User: How does this antibody Fv sit on its target, 6-carboxy-5,6,7,8-tetrahydropterin synthase from Eubacteriales?

Target: MIDYYKCQYHFNASHSFDGNKEQAHSHTFTMILYIRNYSGRDMDFKRLDRMIEIFLGRYEGMYLNELPCFAGNASIEAIGDYFYEQLKIKLSELNAELMQLDIGDTPLGVYQVCDRILLPTVNEKRSRENLEAILFYKKQMPDQKK

Starting design: VH: DVQLQESGPSLVKPSQTLSLTCSVTGDSMTPGRRSWIRKFPGNRLEYMGYVSSDGSAKYNPSLKSRISITRDTSKNQYYLDLNSVTTEDTATYYCANYELEYWGQGTLVTVSA VL: DIVLTQSPATLSVTPGNSVSLSCRASQSVKVKLHWYQQKSHESPRLLIKYVEERSSGIPSRFSGSGSGTDFTLSINSVETEDFGMYFCQQSQSSLYTFGGGTKLEIK

Structure prediction before any mutation:
């Protein structure tokens, strides 16, 4: 099992699946970040929370379909993929790795995005073997040290 | 590189309509709102309003009955019309993107008899 | 309307000294507070977005802080090119408002 922090954040915004503003629905989005700290110091949660507050502030109260980054597609999957890539960059500035992002706009649906699979610990042996296979695969990529 | 450029008359008589064009280059027409801002003598900035990609607009309440902001995606342009101007509408007019990151150079419009 | 009140109206400073400019909002704008510089005969230039994030190409001597209703733009070791007008702007409302400005001038 990989050690990591699980940090949860919320923001309010609206989106529509067909791009029709009259069909837009407002949600409280729940975002969960799975973060590994490799700074060599204790995690600075105040600095992390401030960075995330400012990041999410761009989207707070917005109709997401109107933003250039979501032109033509503001689905939960598109939002999740975009946030994952942006927050990987932001967290690397804190010497931290974003291992996974979860995002949901309803209580029942959560979209998960990661470069490696985080498996439940219900069957720890299988989860460990799957993770090790993924880590082995990633070691063969040119930019693994990041 | 994104560039915005205002064009239109520099002198308008009271009671006439002030009409300006913002031309956008270096960027295809993108989703997002397009803004007009003006700066009065004495360095006061006033946000006038915006037009969205779907053509809907929202206006500063102080201008609501006199202002129209429209866009033409095929020409990569958007427009400001301000009706019934007075000398108090003398200002430098700017167009800008929604985030106000890119601004035109501004055009001074004087309202004088 | 969200009113932004900037103080002082004019700030005189000797180059090399540091200054702070204040912006107070009539209601919370959360983190949607931005700073602009405008020099004579130029368009406004975005300095700081979302309280603390420097825009591309902005020197590190410019920094921002605050949240909610009280915000500060700080300039460490003012340089001669920094003189001009500074405005805060809020985007919490879709109808933006600007502060009245602070003129930074040589002492």
């Amino acid at each position: 099992m990989i050690d990591y922090y699980k940090c949860q954040y919320h923001f309010n915004a609206s989106h529509s699946f067909d791009g029709n503003k009259e069909q837009a629905h407002s949600h409280t989005f729940t975002m969960i970040l799975y973060i590994r700290n490799y700074s060599g110091r204790d995690m600075d949660f105040k600095r992390l929370d401030r960075m995330i507050e400012i990041f999410l502030g761009r989207y707070e109260g917005m109709y997401l379909n109107e933003l250039p980054c979501f032109a033509g597609n503001a689905s939960i999957e598109a939002i999740g993929d975009y946030f994952y890539e942006q927050l990987k960059i932001k967290l690397s500035e804190l010497n931290a790795e974003l291992m996974q992002l979860d995002i949901g706009d309803t209580p029942l649906g959560v979209y998960q995005v990661c470069d490696r699979i985080l498996l439940p610990t219900v069957n720890e042996k299988r989860s460990r073997e799957n993770l090790e296979a993924i880590l082995f695969y990633k070691k063969q990529m040119p930019d693994q040290k990041k | 590189d994104v560039q915005l450029q205002e064009s239109g008359p520099s002198l308008v008589k009271p009671s006439q309509t002030l009409s300006l064009t913002c031309s956008v280059t270096g960027d295809s027409m993108t989703p997002g709102r397009r803004s007009w801002i003006r700066k009065f003598p004495g360095n006061r900035l006033e946000y006038m309003g915006y037009v969205s990609s779907d053509g809907s607009a929202k206006y500063n309440p102080s201008l609501k009955s006199r202002i129209s902001i429209t866009r033409d995606t095929s020409k990569n342009q958007y427009y400001l019309d301000l009706n019934s101007v007075t000398t108090e509408d003398t200002a430098t007019y700017y167009c800008a993107n929604y985030e106000l990151e890119y601004w035109g150079q501004g055009t001074l419009v004087t309202v004088s008899a | 309307d969200i009113v932004l009140t900037q103080s002082p109206a004019t700030l005189s400073v000797t180059p090399g000294n540091s200054v702070s400019l204040s912006c107070r909002a009539s209601q919370s704008v959360k983190v949607k507070l931005h700073w602009y510089q405008q020099k004579s005969h130029e368009s406004p230039r975005l300095l700081i977005k979302y309280v603390e994030e420097r825009s591309s190409g902005i020197p590190s001597r410019f920094s921002g802080s605050g949240s909610g209703t009280d915000f500060t733009l700080s300039i460490n070791s003012v340089e001669t090119e920094d003189f001009g007008m500074y405005f805060c702007q809020q985007s919490q409302s879709s109808l933006y408002t600007f502060g009245g400005g602070t003129k930074l001038e040589i002492k």

Model: All structures and outcomes here are computed, not measured. Numbering runs sequentially along each chain, and binder residues are marked heavy or light.

Heavy G32 and R33 hold target E66 through a backbone hydrogen bond and a salt bridge. Light V31 and Y50 lie against a target helix, whose R50 and R58 pair with light E52 and E53, respectively. Light K32 hydrogen-bonds to the backbone of target E60.

User: How would heavy P31Y change the interaction? This CDR-H1 proline rests on target A71.

Model: It is predicted to strengthen it, so this becomes the working design. The tyrosine covers target A71 and G72 and hydrogen-bonds to the A71 backbone. Its broad ring probably suits this loop of small residues.

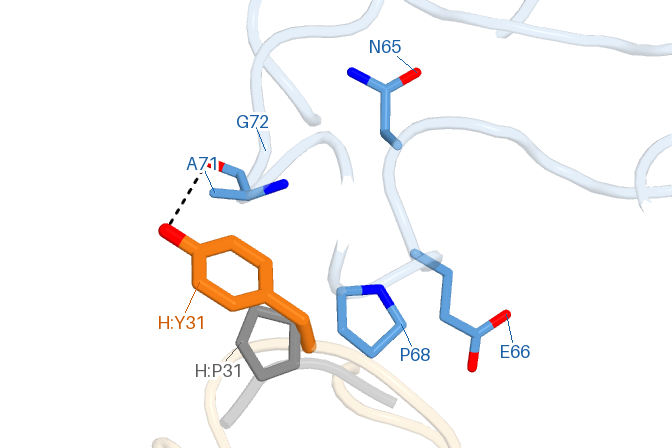
Heavy P31Y near target A71 and G72, with the old side chain gray, the new one orange and target residues blue. Each close-up shows one of several predicted models, with close polar atoms joined by dashes; the text goes by what most predictions agree on, which may be fewer bonds.

User: Do heavy G32T and Y98I make the binder stick better? The glycine bonds to target E66, and the CDR-H3 tyrosine contacts target M62 and L67.

Model: Yes, predicted binding improves, and both carry forward. Heavy T32 bonds to the backbone of target E66, and heavy I98 sits against target E66 and P68. Heavy E99 gains a salt bridge to target R58, though heavy Y31 and S52 lose hydrogen bonds. The fit may be closer, but neither mutation can be credited alone.

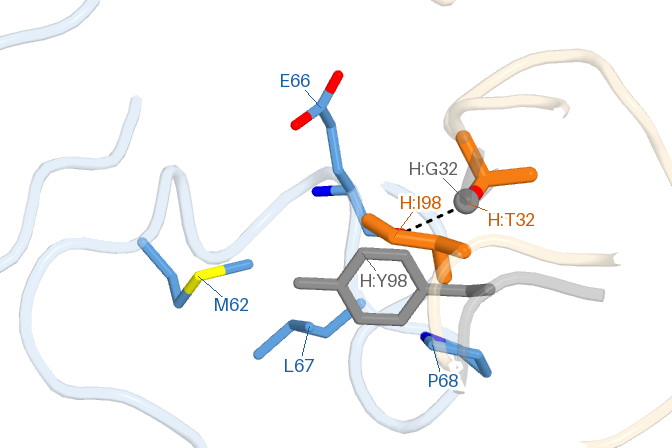
Heavy G32T and Y98I with target M62, E66, L67 and P68.

User: If the binder carried heavy D54E and I98E, would binding get stronger? The CDR-H2 aspartate grazes target K21, while the isoleucine meets target E66 and P68.

Model: No, it is expected to weaken sharply. Heavy E54 leans on target K21, but heavy E98 makes little contact, and heavy E99 loses its salt bridge. Replacing hydrophobic packing with an acid near target E66 may be responsible, though this step doesn't separate the mutations.

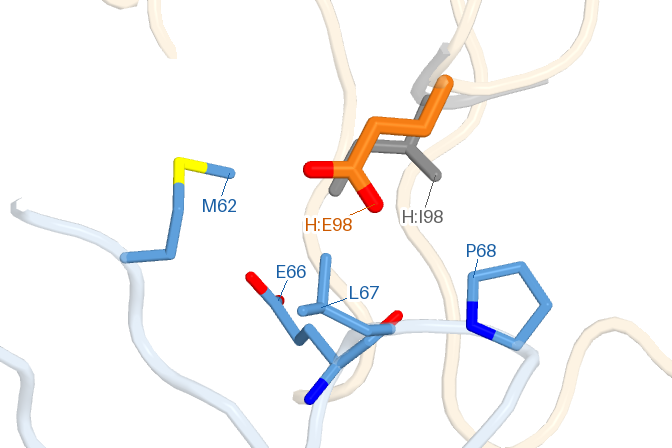
Heavy I98E with target M62, E66, L67 and P68.

User: Any binding benefit from heavy R33Y with light Y50W? The arginine pairs with target E66, and the CDR-L2 tyrosine lies over target G57 and R58.

Model: None. The pair is a major predicted liability. No reliable binding pose emerges, so a lost charge pair and an oversized tryptophan are only possible explanations.

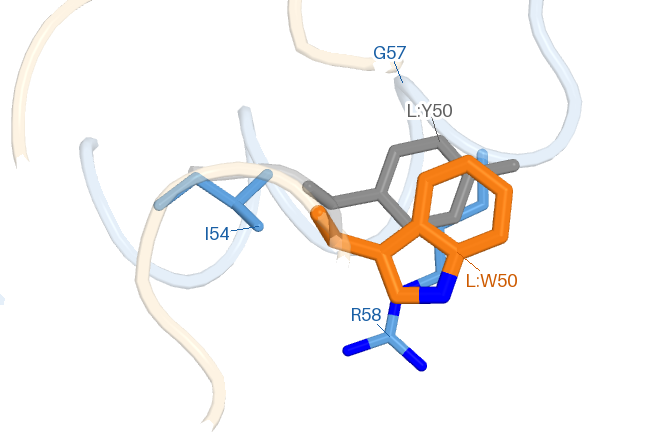
Light Y50W with target I54, G57 and R58.

User: How would heavy S52N, in CDR-H2, change the interaction? The serine only brushes target K21 and E66.

Model: Predicted binding hardly changes, so the serine stays. Asparagine hydrogen-bonds to target K21, perhaps merely replacing bonds to water.

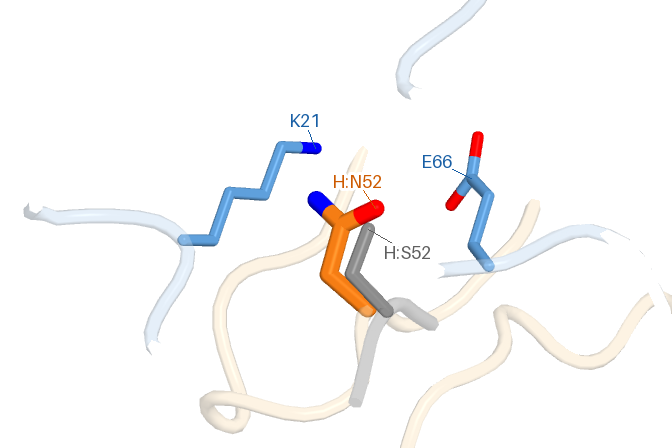
Heavy S52N with target K21 and E66.

User: Does heavy Y31R make it stick better? The tyrosine covers target A71 and G72.

Model: No, modelled binding gets worse. Arginine keeps target A71 but misses G72, and heavy I98 leaves target P68. The lost packing apparently outweighs new hydrogen bonds from heavy S53 to target E66.

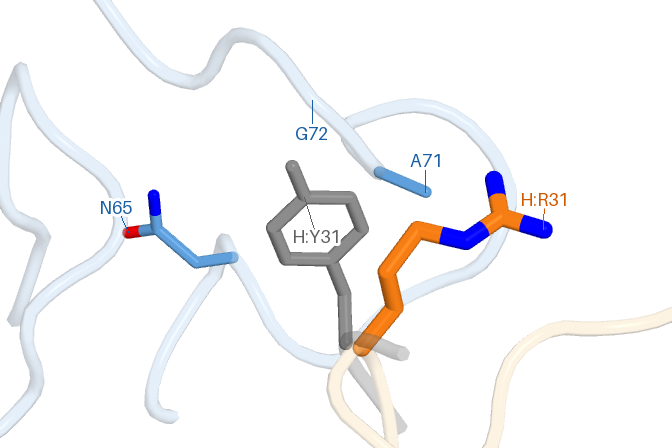
Heavy Y31R with target N65, A71 and G72.

User: With light V51E, would binding get stronger? This CDR-L2 valine just reaches target R50.

Model: No, it is predicted to weaken greatly. The glutamate forms a salt bridge with target R50, but light G66 loses its backbone bond to that arginine, and heavy T32 its bond to target E66. Since light E52 already pairs with target R50, another acid may disturb more than it adds.

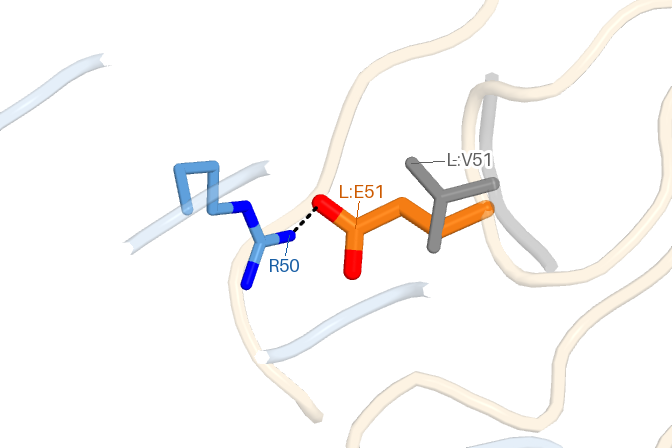
Light V51E with target R50.

User: Any benefit from heavy S52R, replacing the serine that skims target K21 and E66?

Model: Yes, a predicted benefit, and it joins the working design. Arginine forms a salt bridge with target E66 and lies against K21, while light K32 gains a bond to the backbone of target G57. The new charge pair seems to outweigh repulsion from target K21.

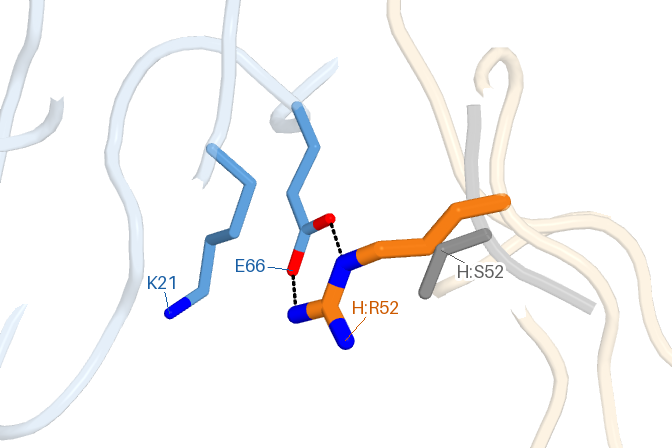
Heavy S52R with target K21 and E66.

User: How would heavy R33Y alone change things? The arginine presses against target E66 and pairs with its charge.

Model: It would severely weaken predicted binding, leaving no trustworthy pose. Tyrosine cannot supply the salt bridge, and heavy R52 apparently cannot compensate.

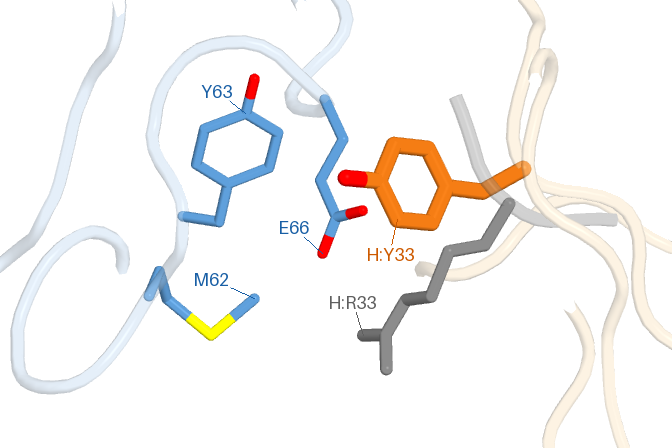
Heavy R33Y laid onto the earlier design's pose, with target M62, Y63 and E66.

User: Does heavy R52D improve binding? The arginine touches target K21 and pairs with E66.

Model: No, computed binding worsens. Aspartate pairs with target K21 instead, but puts negative charge near target E66, against which heavy R33 loses packing. This suggests the glutamate is the more valuable partner.

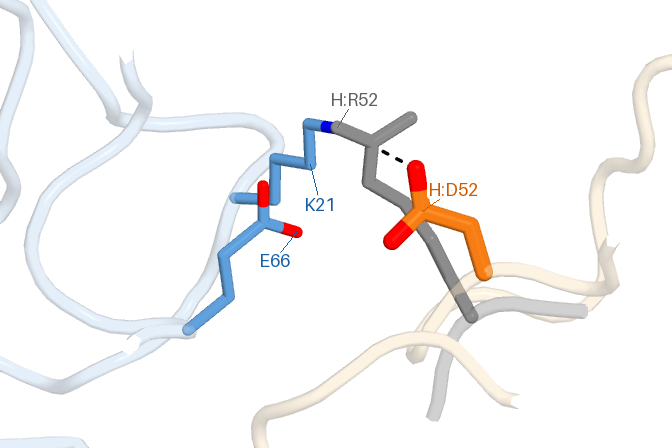
Heavy R52D with target K21 and E66.

User: If it carried light K32I, would it bind more strongly? This CDR-L1 lysine bonds to the backbone at target G57 and E60.

Model: No, predicted binding is far weaker, and the complex cannot be placed with confidence. Isoleucine's side chain is shorter and donates no hydrogen bonds, so an anchor is probably lost.

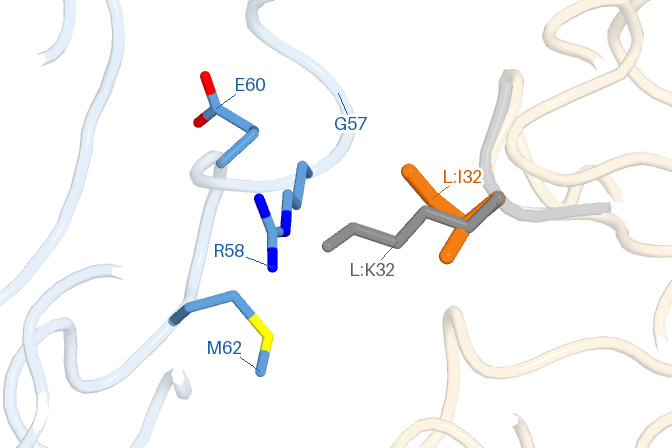
Light K32I laid onto the earlier design's pose, with target G57, R58, E60 and M62.

User: Any benefit from light V51I? The valine now rests on target I54.

Model: No predicted benefit or harm, so the valine stays. Isoleucine only grazes target R50. Heavy E99 trades its salt bridge for contact with target P68, and other contacts shuffle, perhaps cancelling out.

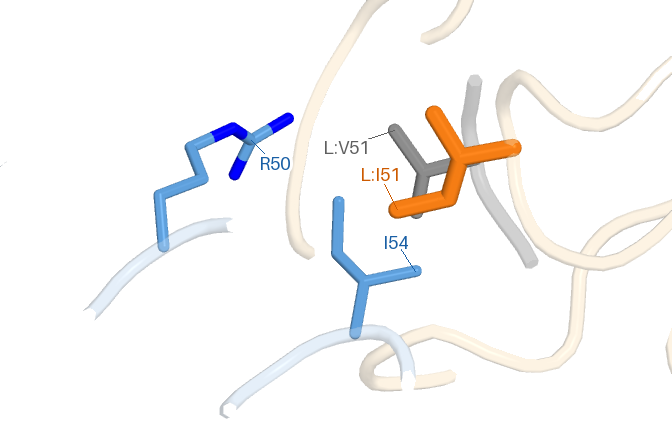
Light V51I with target R50 and I54.

User: How would heavy I98R affect the interaction? The isoleucine sits against target E66 and P68.

Model: It is expected to weaken it greatly. Arginine pairs with target E66 but leaves P68, while heavy T32 loses its hydrogen bond and heavy E99 its salt bridge. The added charge pair seems a poor substitute for a nonpolar fit.

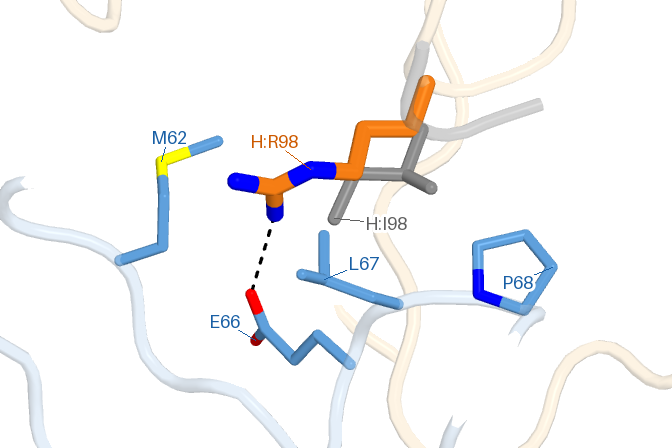
Heavy I98R with target M62, E66, L67 and P68.

User: Does light V51T, at the valine touching target I54, make it stick better?

Model: No, predicted binding stays roughly where it was, and the mutation isn't kept. Threonine brushes target R50 and I54, and light K32 loses its bond to target G57. Being uncharged and shaped like valine probably makes it tolerable.

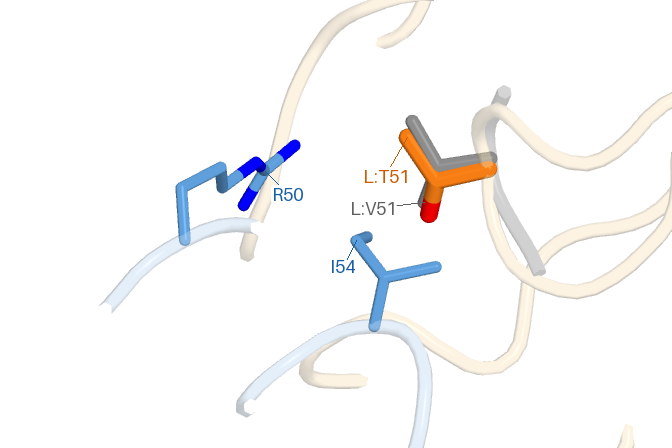
Light V51T with target R50 and I54.

User: Would binding get stronger with heavy Y31L? The tyrosine now spans target E66, A71 and G72.

Model: No, modelled binding falls steeply. Leucine reaches only target A71, suggesting that hydrophobicity cannot replace the ring's breadth.

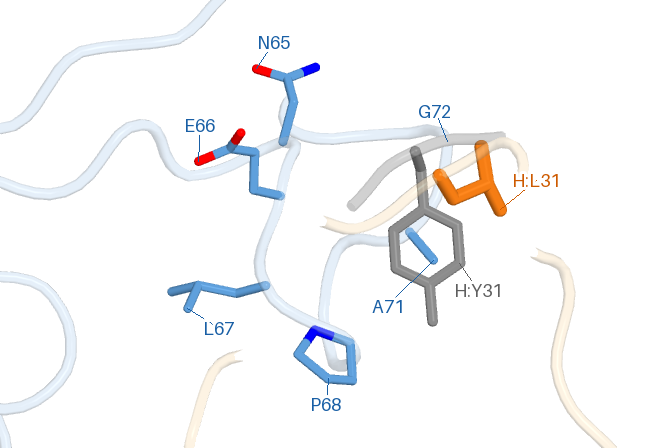
Heavy Y31L with target E66, P68, A71 and G72.

User: Any benefit from heavy I98V, trimming the side chain against target E66 and P68?

Model: None. It's a large predicted liability. Valine keeps target P68 but loses E66, and heavy R52, light K32 and light V51 also shed contacts. The fit may be exacting, though the contacts don't fully explain so large a cost for one carbon.

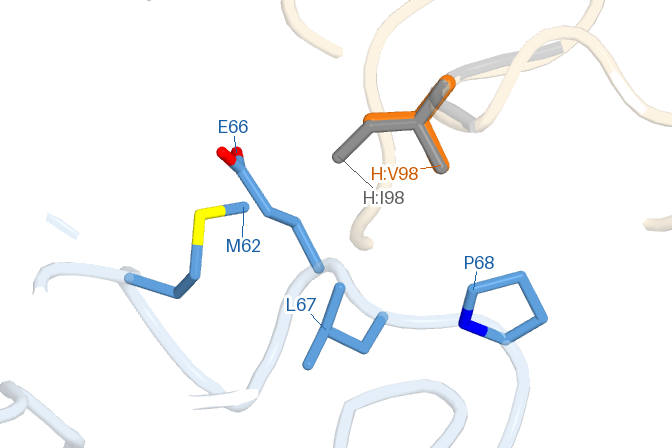
Heavy I98V with target M62, E66, L67 and P68.

User: How would heavy R52Q change the interaction? The arginine lies along target K21 and pairs with E66.

Model: It would weaken it, by prediction. Glutamine hydrogen-bonds to target K21 but forms no salt bridge, and heavy R33 loses packing against target E66. Positive charge again appears to matter here.

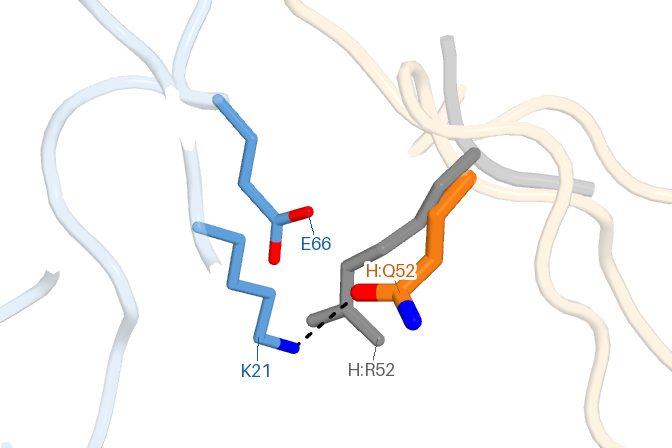
Heavy R52Q with target K21 and E66.

User: Which design comes out best?

Model: The one carrying heavy P31Y, G32T, S52R and Y98I, with the light chain unchanged. It is predicted to bind far better than the start, with a confidently modelled interface.

Final design: VH: DVQLQESGPSLVKPSQTLSLTCSVTGDSMTYTRRSWIRKFPGNRLEYMGYVRSDGSAKYNPSLKSRISITRDTSKNQYYLDLNSVTTEDTATYYCANIELEYWGQGTLVTVSA VL: DIVLTQSPATLSVTPGNSVSLSCRASQSVKVKLHWYQQKSHESPRLLIKYVEERSSGIPSRFSGSGSGTDFTLSINSVETEDFGMYFCQQSQSSLYTFGGGTKLEIK

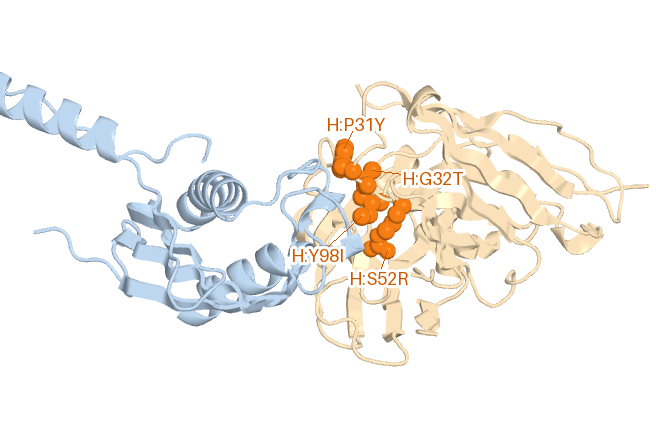
The whole final complex, with the target pale blue, the binder pale orange and side chains that differ from the start as orange spheres.

User: What does this target want from a binder?

Model: The predictions favor surrounding target E66 with arginines at heavy 33 and 52. They also favor tyrosine at heavy 31, over target A71 and G72, and isoleucine at heavy 98, against target E66 and P68. Heavy T32 supplies a hydrogen bond, though its separate value is unknown.

On the light chain, they favor lysine at 32 for bonding to the target backbone. Light V31, Y50 and E52 line the target helix, and heavy E99 pairs with target R58, but none is tested alone. Light 51 tolerates valine, isoleucine or threonine.

The predictions argue against glutamate at light 51, charged or shorter side chains at heavy 98, losing the ring at heavy 31, and removing positive charge from heavy 33, heavy 52 or light 32. A new salt bridge seems to help only when the surrounding packing and hydrogen bonds survive.